# Side-chain swaps in a minibinder against fungal Mad2

Mad2 is a spindle checkpoint protein, taken here from Ascomycota. The site comprised two of its strands, adjoining loops and a neighboring helical surface. An 83-residue minibinder inserted a strand between the two and laid helices alongside. All structures and outcomes below were predicted computationally and have not been tested by experiment.

Target sequence: MATTVPTRSSLSLKGSAKLVSEFFEYAVNSILFQRGIYPPEDFKVVRKYGINMLITIDDEVKAYIRRIIAQLHRWMYRGKIQKLVVVITDKDTGDDLERWQFNVEILCKNEDSIGEESKEAKPEKEIQNEIQALIRQVTATITFLPQLDTRCTFNVLVYADKDSEVPTDWVDSDPRQLQNAEQVQLRSFSTNMHKIDCQVAYRMN

Starting binder: MNEVEAALEYLYEKGEITEEEKEFFAKEFPDVVKAMLDGIVIILPKGGKLDYSEEEVEKIRILRIIMLKNSDELDEIAREARQ

Predicted starting complex, target first:
């Protein structure tokens, strides 16, 4: 497909799905780095969204994340994704300690009802600024979370429409909700097609 | 009877699941059944850490297929249970 340069910053469904999928890759990497799930030497600095971001250099972790993101992109293009969840788990006990949730809202379900005309097409720079603000808030929020004092691992869960195709390399799961957890709601960003907001739940010690 | 129990009872009475399966899902995976009634599948890539055996994972997958097959009836049952 030929690439179209947005003149009024209106993204196609495919372009918006790609942007959101890309955000998730960076968000997952950021959580892994900042929560210390992997050692800092496993990450390199790249420039993205007008700020310095950390991306894993471990080939196995990188391949794992990219496999997830590739499938997310396919579901996003078809409008099937409702939530992406990153669960942080104590490696020894198996207890879920922290749960990052990204909610995906489709802003235009019907081409004829695009007429929530108070919602203007958004410049790509403004979308980038909203993403940057969310990432900065993730960082700020992390400074107040309980420290993860044990070895931890992570899992990525996807909430999709019930009729979604489930690839053979994916399996069913329960929600992995935390019991007796505190919750913090963070900012959102949106394109013309999608709105993403973020929340984190964590257990108090 | 909550909507999870009502849905599982329906599937049992229709012969789609056994009594043992009905009791198993109600006890061990009510939140998974609830998500499916709400129109959601929850999934993760293989290689992630699971609390469930391979057998349990397969049972949930089969239940999802059964619930999709019966989705119209289950949607009605869930609606009635919410009233």
């Amino acid at each position: 497909m030929a690439t179209t340069v947005p003149t009024r910053s209106s993204l196609s469904l495919k372009g918006s799905a790609k942007l959101v999928s890309e955000f998730f890759e960076y968000a997952v990497n950021s959580i892994l780095f900042q929560r210390g799930i992997y050692p800092p030497e496993d990450f390199k600095v790249v420039r993205k969204y007008g700020i310095n971001m950390l991306i894993t250099i471990d080939d196995e972790v990188k391949a794992y994340i990219r496999r997830i993101i590739a499938q997310l992109h396919r579901w996003m293009y078809r409008g099937k994704i409702q939530k992406l969840v990153v669960v942080i788990t104590d490696k020894d006990t198996g207890d879920d300690l922290e749960r990052w949730q990204f909610n995906v809202e489709i802003l235009c379900k019907n081409e004829d009802s695009i007429g929530e005309e108070s919602k203007e097409a958004k410049p790509e720079k403004e979308i980038q600024n909203e993403i940057q603000a969310l990432i900065r808030q993730v960082t700020a929020t992390i400074t107040f979370l309980p420290q993860l004092d044990t070895r931890c691992t992570f899992n990525v869960l996807v909430y999709a429409d019930k009729d979604s195709e489930v690839p053979t390399d994916w399996v069913d799961s329960d929600p992995r909700q935390l019991q007796n957890a505190e919750q913090v709601q963070l900012r959102s960003f949106s394109t013309n097609m999608h709105k993403i907001d973020c929340q984190v739940a964590y257990r108090m010690n | 009877m909550n909507e999870v129990e009502a849905a599982l009872e329906y599937l049992y009475e229709k012969g789609e699941i056994t009594e043992e399966e009905k009791e198993f899902f109600a006890k061990e995976f009510p939140d998974v059944v609830k998500a499916m009634l709400d129109g959601i599948v929850i999934i993760l890539p293989k290689g992630g850490k699971l609390d469930y055996s391979e057998e349990e994972v397969e049972k949930i997958r089969i239940l999802r297929i059964i619930m999709l097959k019966n989705s119209d009836e289950l949607d009605e049952i869930a609606r009635e249970a919410r009233q």

Each variant was compared with the parent sequence, meaning the best design up to that point, and its swaps were carried forward only where stated. Residues belong to the binder unless labeled as Mad2's.

## 1. L50A, L68Y and D75F

L50A, L68Y and D75F were notable for greatly impairing predicted binding. Loop residue A50 lost leucine's packing against Mad2 V171. In the fourth helix, Y68 moved from Mad2 K162 to D163, and F75 gave up aspartate's salt bridge to that lysine. Removing two partners of one lysine may have compounded the cost.

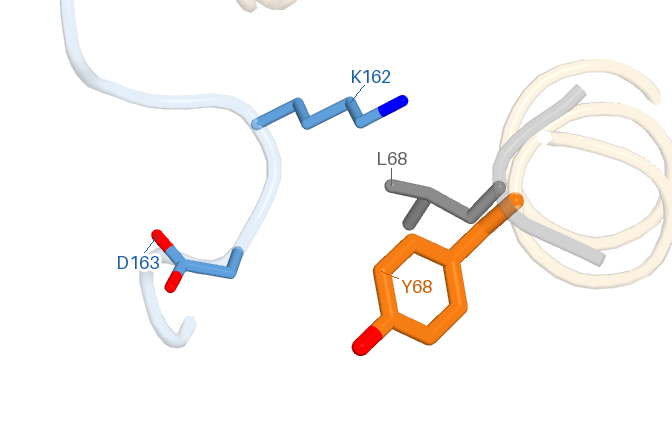
L68Y near Mad2 K162 and D163, with the old side chain gray, the new one orange and target residues blue. In every panel, a dashed line is a polar contact in that particular model; the description keeps to bonds found in a majority of the models.

## 2. K49W and D75W

The modeled interaction of the K49W/D75W variant lost strength against the parent sequence. Loop residue W49 traded a hydrogen bond to the Mad2 K91 backbone for packing against Mad2 K91 and T153. W75 made no lasting contact, again suggesting that an aromatic ring could not replace the salt bridge.

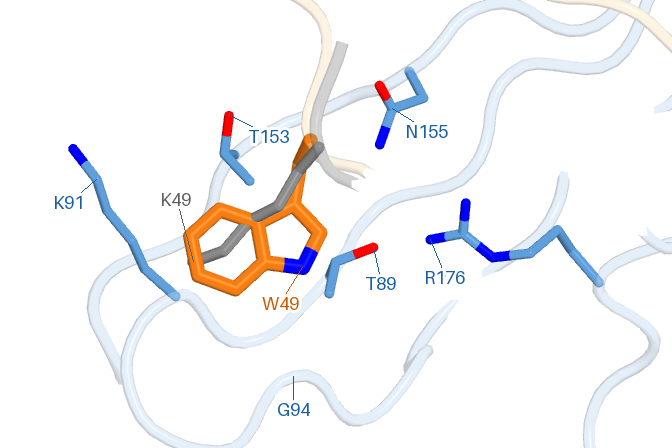
K49W near Mad2 K91, T153 and N155.

## 3. L44Q and K46H

Together, L44Q and K46H stabilized the predicted complex. Strand residue Q44 kept its backbone pairing with Mad2 V171, exchanging leucine's packing for contact with Mad2 S173 and a hydrogen bond to Mad2 R176. Just past the strand, H46 kept its backbone bond to Mad2 D169 but lost those to Mad2 R67 and T168. A polar residue may have suited the surroundings of position 44, although neither swap was tried alone. This variant became the parent sequence.

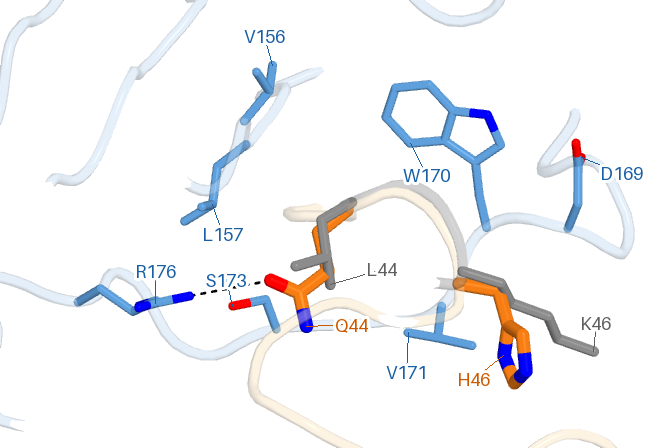
L44Q and K46H near Mad2 D169, V171, S173 and R176.

## 4. P45A and R61P

P45A and R61P were of interest because they impaired computed binding. Strand residue P45 had filled a hydrophobic pocket formed by Mad2 Y64, I68 and W170, whereas the smaller alanine missed the tyrosine. P61 lost arginine's hydrogen bonds to the backbone of Mad2 V166 and P167, and may also have strained its helix.

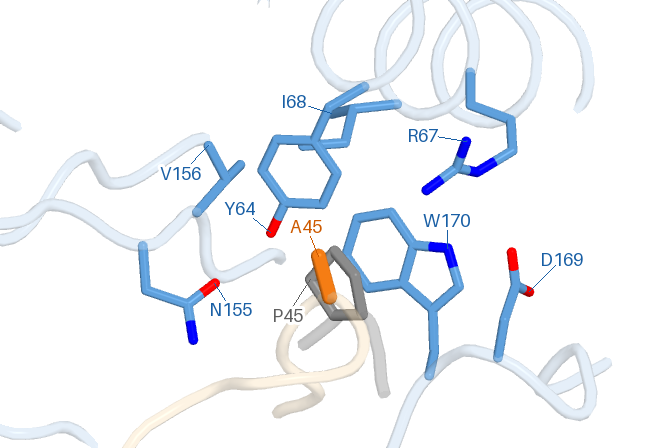
P45A near Mad2 Y64, I68 and W170.

## 5. V32R and I43R

With V32R and I43R, the predicted interaction was far weaker than that of the parent sequence. Helical R32 gained a salt bridge to Mad2 D174. Strand residue R43 still touched Mad2 W75 and gained a hydrogen bond to Mad2 S164, but lost most of isoleucine's packing, including against Mad2 V158, V166 and W170. Placing a charge in this hydrophobic cluster probably outweighed the new bonds.

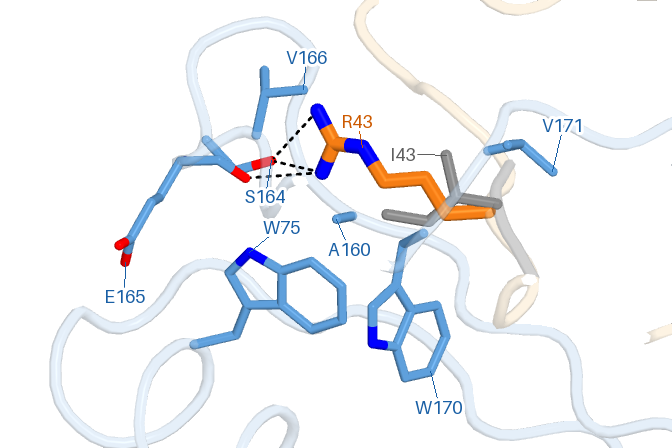
I43R near Mad2 W75, S164, V166 and W170.

## 6. Q44L and K49F

Q44L and K49F destabilized the modeled complex. F49 gained packing against Mad2 N155 and R176. L44 lost the backbone pairing with Mad2 V171 and entered the Mad2 Y64/I68/W170 pocket, previously home to P45, suggesting that the strand had slipped. Leucine had paired normally in the starting binder, so its behavior apparently depended on context.

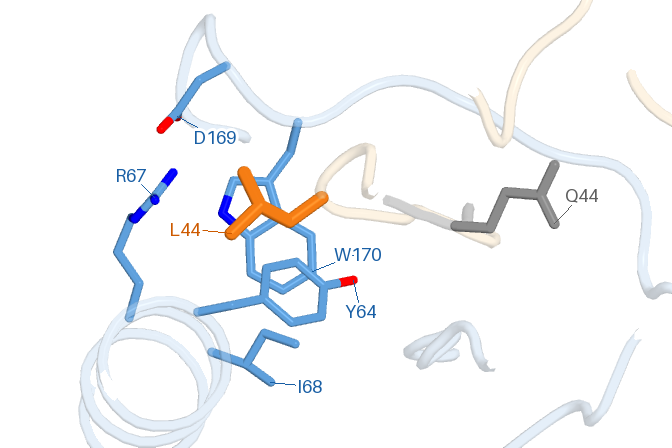
Q44L near Mad2 Y64, I68 and W170, with the old binder superposed on the new pose.

## 7. V41N and I43Y

V41N and I43Y stood out for sharply impairing predicted binding. Both strand residues kept their backbone pairing. N41 gained a hydrogen bond to the Mad2 K162 backbone but stopped packing against Mad2 A160, while Y43 reached that alanine and lost packing with Mad2 V158 and V171. Compact, branched hydrophobic residues probably fitted better.

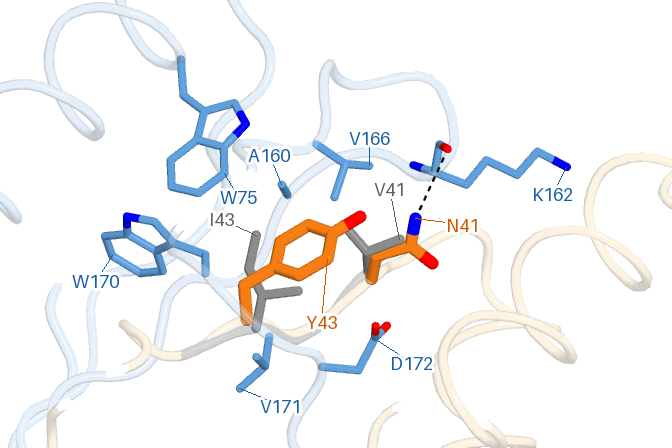
I43Y and V41N near Mad2 W75, A160, K162 and W170.

## 8. D31G, G39E and Q44M

The D31G/G39E/Q44M variant lost computed strength relative to the parent sequence. The binder shifted, with M44 leaving Mad2 V171 for the Mad2 Y64/I68/W170 pocket. Loop residue E39 lost glycine's backbone bond to Mad2 K162, and helical G31 only grazed Mad2 D174 and P175. Disrupted strand pairing was a plausible cause.

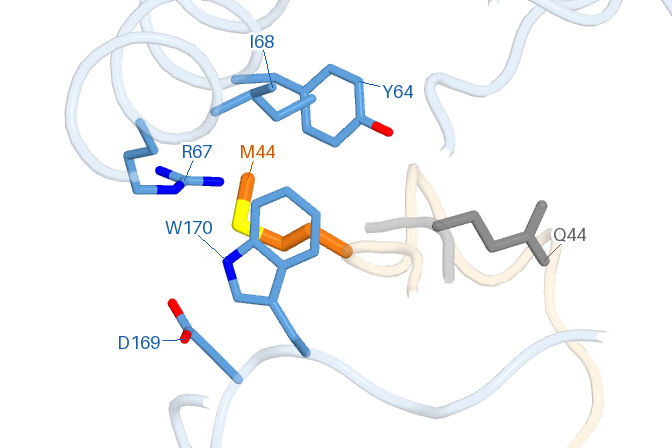
Q44M near Mad2 Y64, I68 and W170, with the old binder superposed on the new pose.

## 9. E28K and D51K

The combination of E28K and D51K stabilized the predicted complex. Helical position 28 had no persistent contact before or after. Loop residue K51, unlike the aspartate, formed a salt bridge with Mad2 D96 and packed against Mad2 R176 despite their like charges. The bridge offered the most direct explanation, though an indirect effect of K28 remained possible. Both swaps joined the parent sequence.

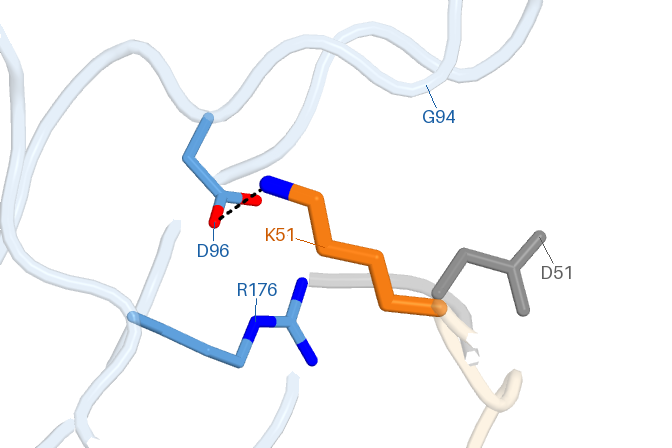
D51K near Mad2 D96 and R176, with the old binder superposed on the new pose.

## 10. P45Q, K51R and I60V

P45Q, K51R and I60V were informative in leaving predicted binding about the same. Q45 retained all three of proline's pocket contacts and added hydrogen bonds to Mad2 D169. R51 preserved the bridge to Mad2 D96, and helical V60 still packed against Mad2 D172, so each swap appeared to preserve its position's role. The parent sequence was retained.

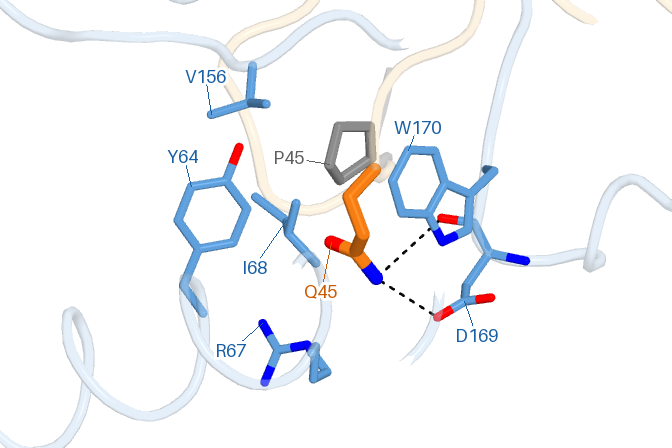
P45Q near Mad2 Y64, I68, D169 and W170.

## 11. V41L, L68P and S71F

The V41L/L68P/S71F variant had a weaker modeled interaction than the parent sequence. L41 kept its backbone bond to Mad2 A160 but, like asparagine earlier, no longer packed against it. F71 packed against Mad2 K162, which serine had only brushed, while P68 lost that contact and may have distorted the helix.

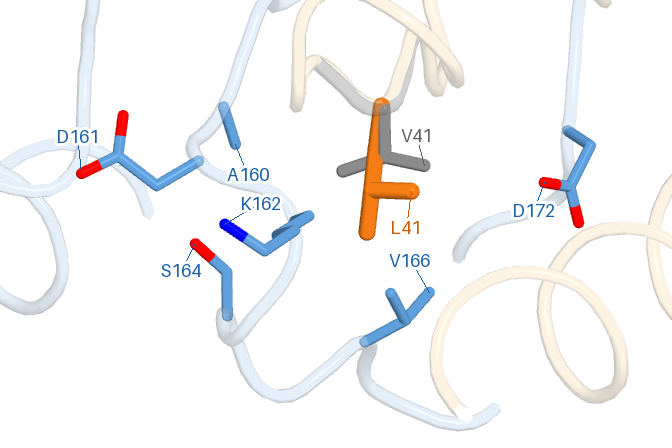
V41L near Mad2 A160 and K162.

## 12. Q44L and K49Y

Q44L with K49Y destabilized the computed complex. The binder shifted as L44 abandoned glutamine's bonds to Mad2 V171 and S173 for the Mad2 Y64/I68/W170 pocket. Y49 lost lysine's bonds to Mad2 K91 and N155. Once more, a large hydrophobic residue at 44 seemed to compete for the proline's site.

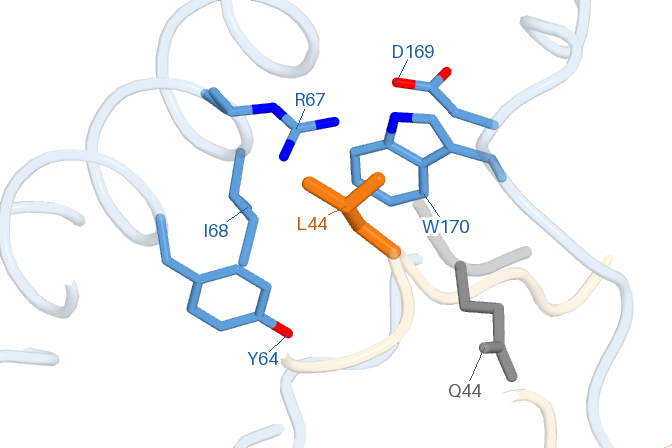
Q44L near Mad2 Y64, I68 and W170, with the old binder superposed on the new pose.

## 13. I40Y and H46V

I40Y and H46V merited attention because predicted binding scarcely moved. Strand residue Y40 packed against Mad2 Q82 and Y159, as isoleucine had. V46 kept the backbone bond to Mad2 D169, losing contact with Mad2 V171 but adding a bond to Mad2 R67. Both positions appeared tolerant, and neither swap was kept.

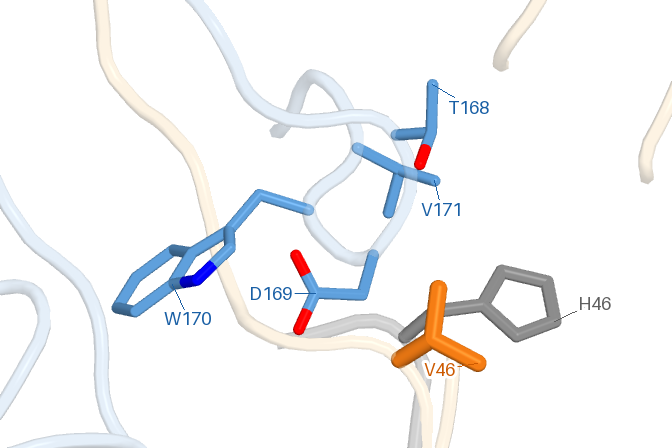
H46V near Mad2 D169 and V171.

## 14. K51Y, Y52W and R61I

With K51Y, Y52W and R61I, the modeled interaction lost strength against the parent sequence. Y51 replaced the salt bridge with hydrogen bonds to Mad2 G94, D96 and R176. Its loop neighbor W52 packed more broadly but lost tyrosine's hydrogen bond to Mad2 D174. Position 61 stayed marginal. The added contacts apparently did not replace the original pairings with these aspartates.

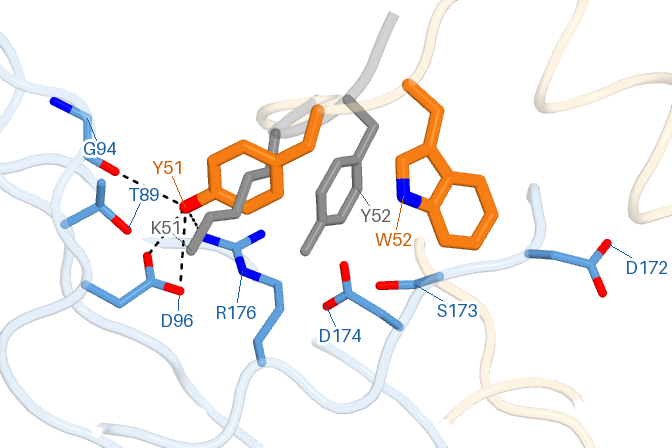
K51Y and Y52W near Mad2 D96, D174 and R176.

## 15. Q44A, H46R and I60L

Q44A, H46R and I60L stabilized the predicted complex. A44 shed glutamine's side-chain contacts but kept the backbone pairing with Mad2 V171. R46 added a hydrogen bond to the Mad2 T168 backbone, and L60 extended its packing from Mad2 D172 to S173. Any of the three may have contributed, and all were kept.

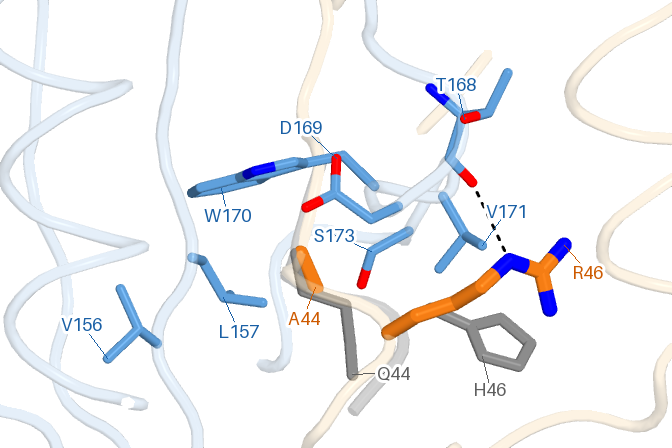
Q44A and H46R near Mad2 T168, D169, V171 and S173.

## The final design and the preferences of Mad2

Variant 15 was the best overall, with far better predicted binding than the starting binder and a confidently modeled interface. Its net changes were E28K, L44A, K46R, D51K and I60L.

Final binder: MNEVEAALEYLYEKGEITEEEKEFFAKKFPDVVKAMLDGIVIIAPRGGKLKYSEEEVEKLRILRIIMLKNSDELDEIAREARQ

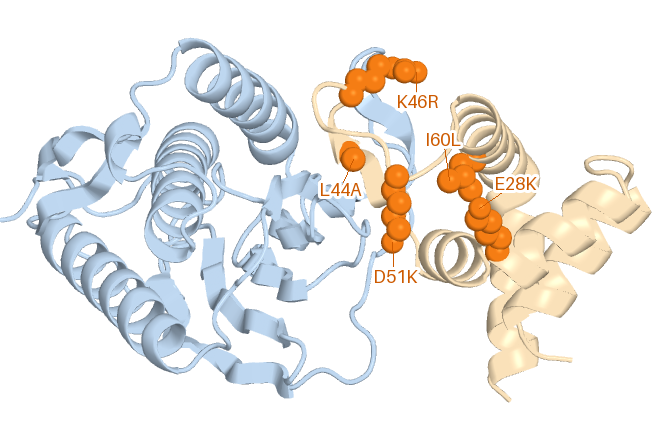
The final complex, with Mad2 pale blue, the binder pale orange and side chains differing from the start shown as orange spheres.

Because swaps came in groups, preferences at single positions remained inferences. The predictions favored a strand whose residues 41–44 paired with Mad2 A160, S173, V158 and V171, respectively. They favored branched hydrophobic side chains at 41–43, a residue filling the Mad2 Y64/I68/W170 pocket at 45 (proline or glutamine), and alanine or glutamine at 44. Around this core, they favored a positive charge at 51 for Mad2 D96, tyrosine at 52 for Mad2 D174, and L68 and D75 for Mad2 K162. Positions 40, 46 and 60 allowed some variety.

The predictions argued against arginine or tyrosine at 43, aromatic residues at 49 or 75, proline within the fourth helix, and leucine or methionine at 44, which could draw the strand out of register.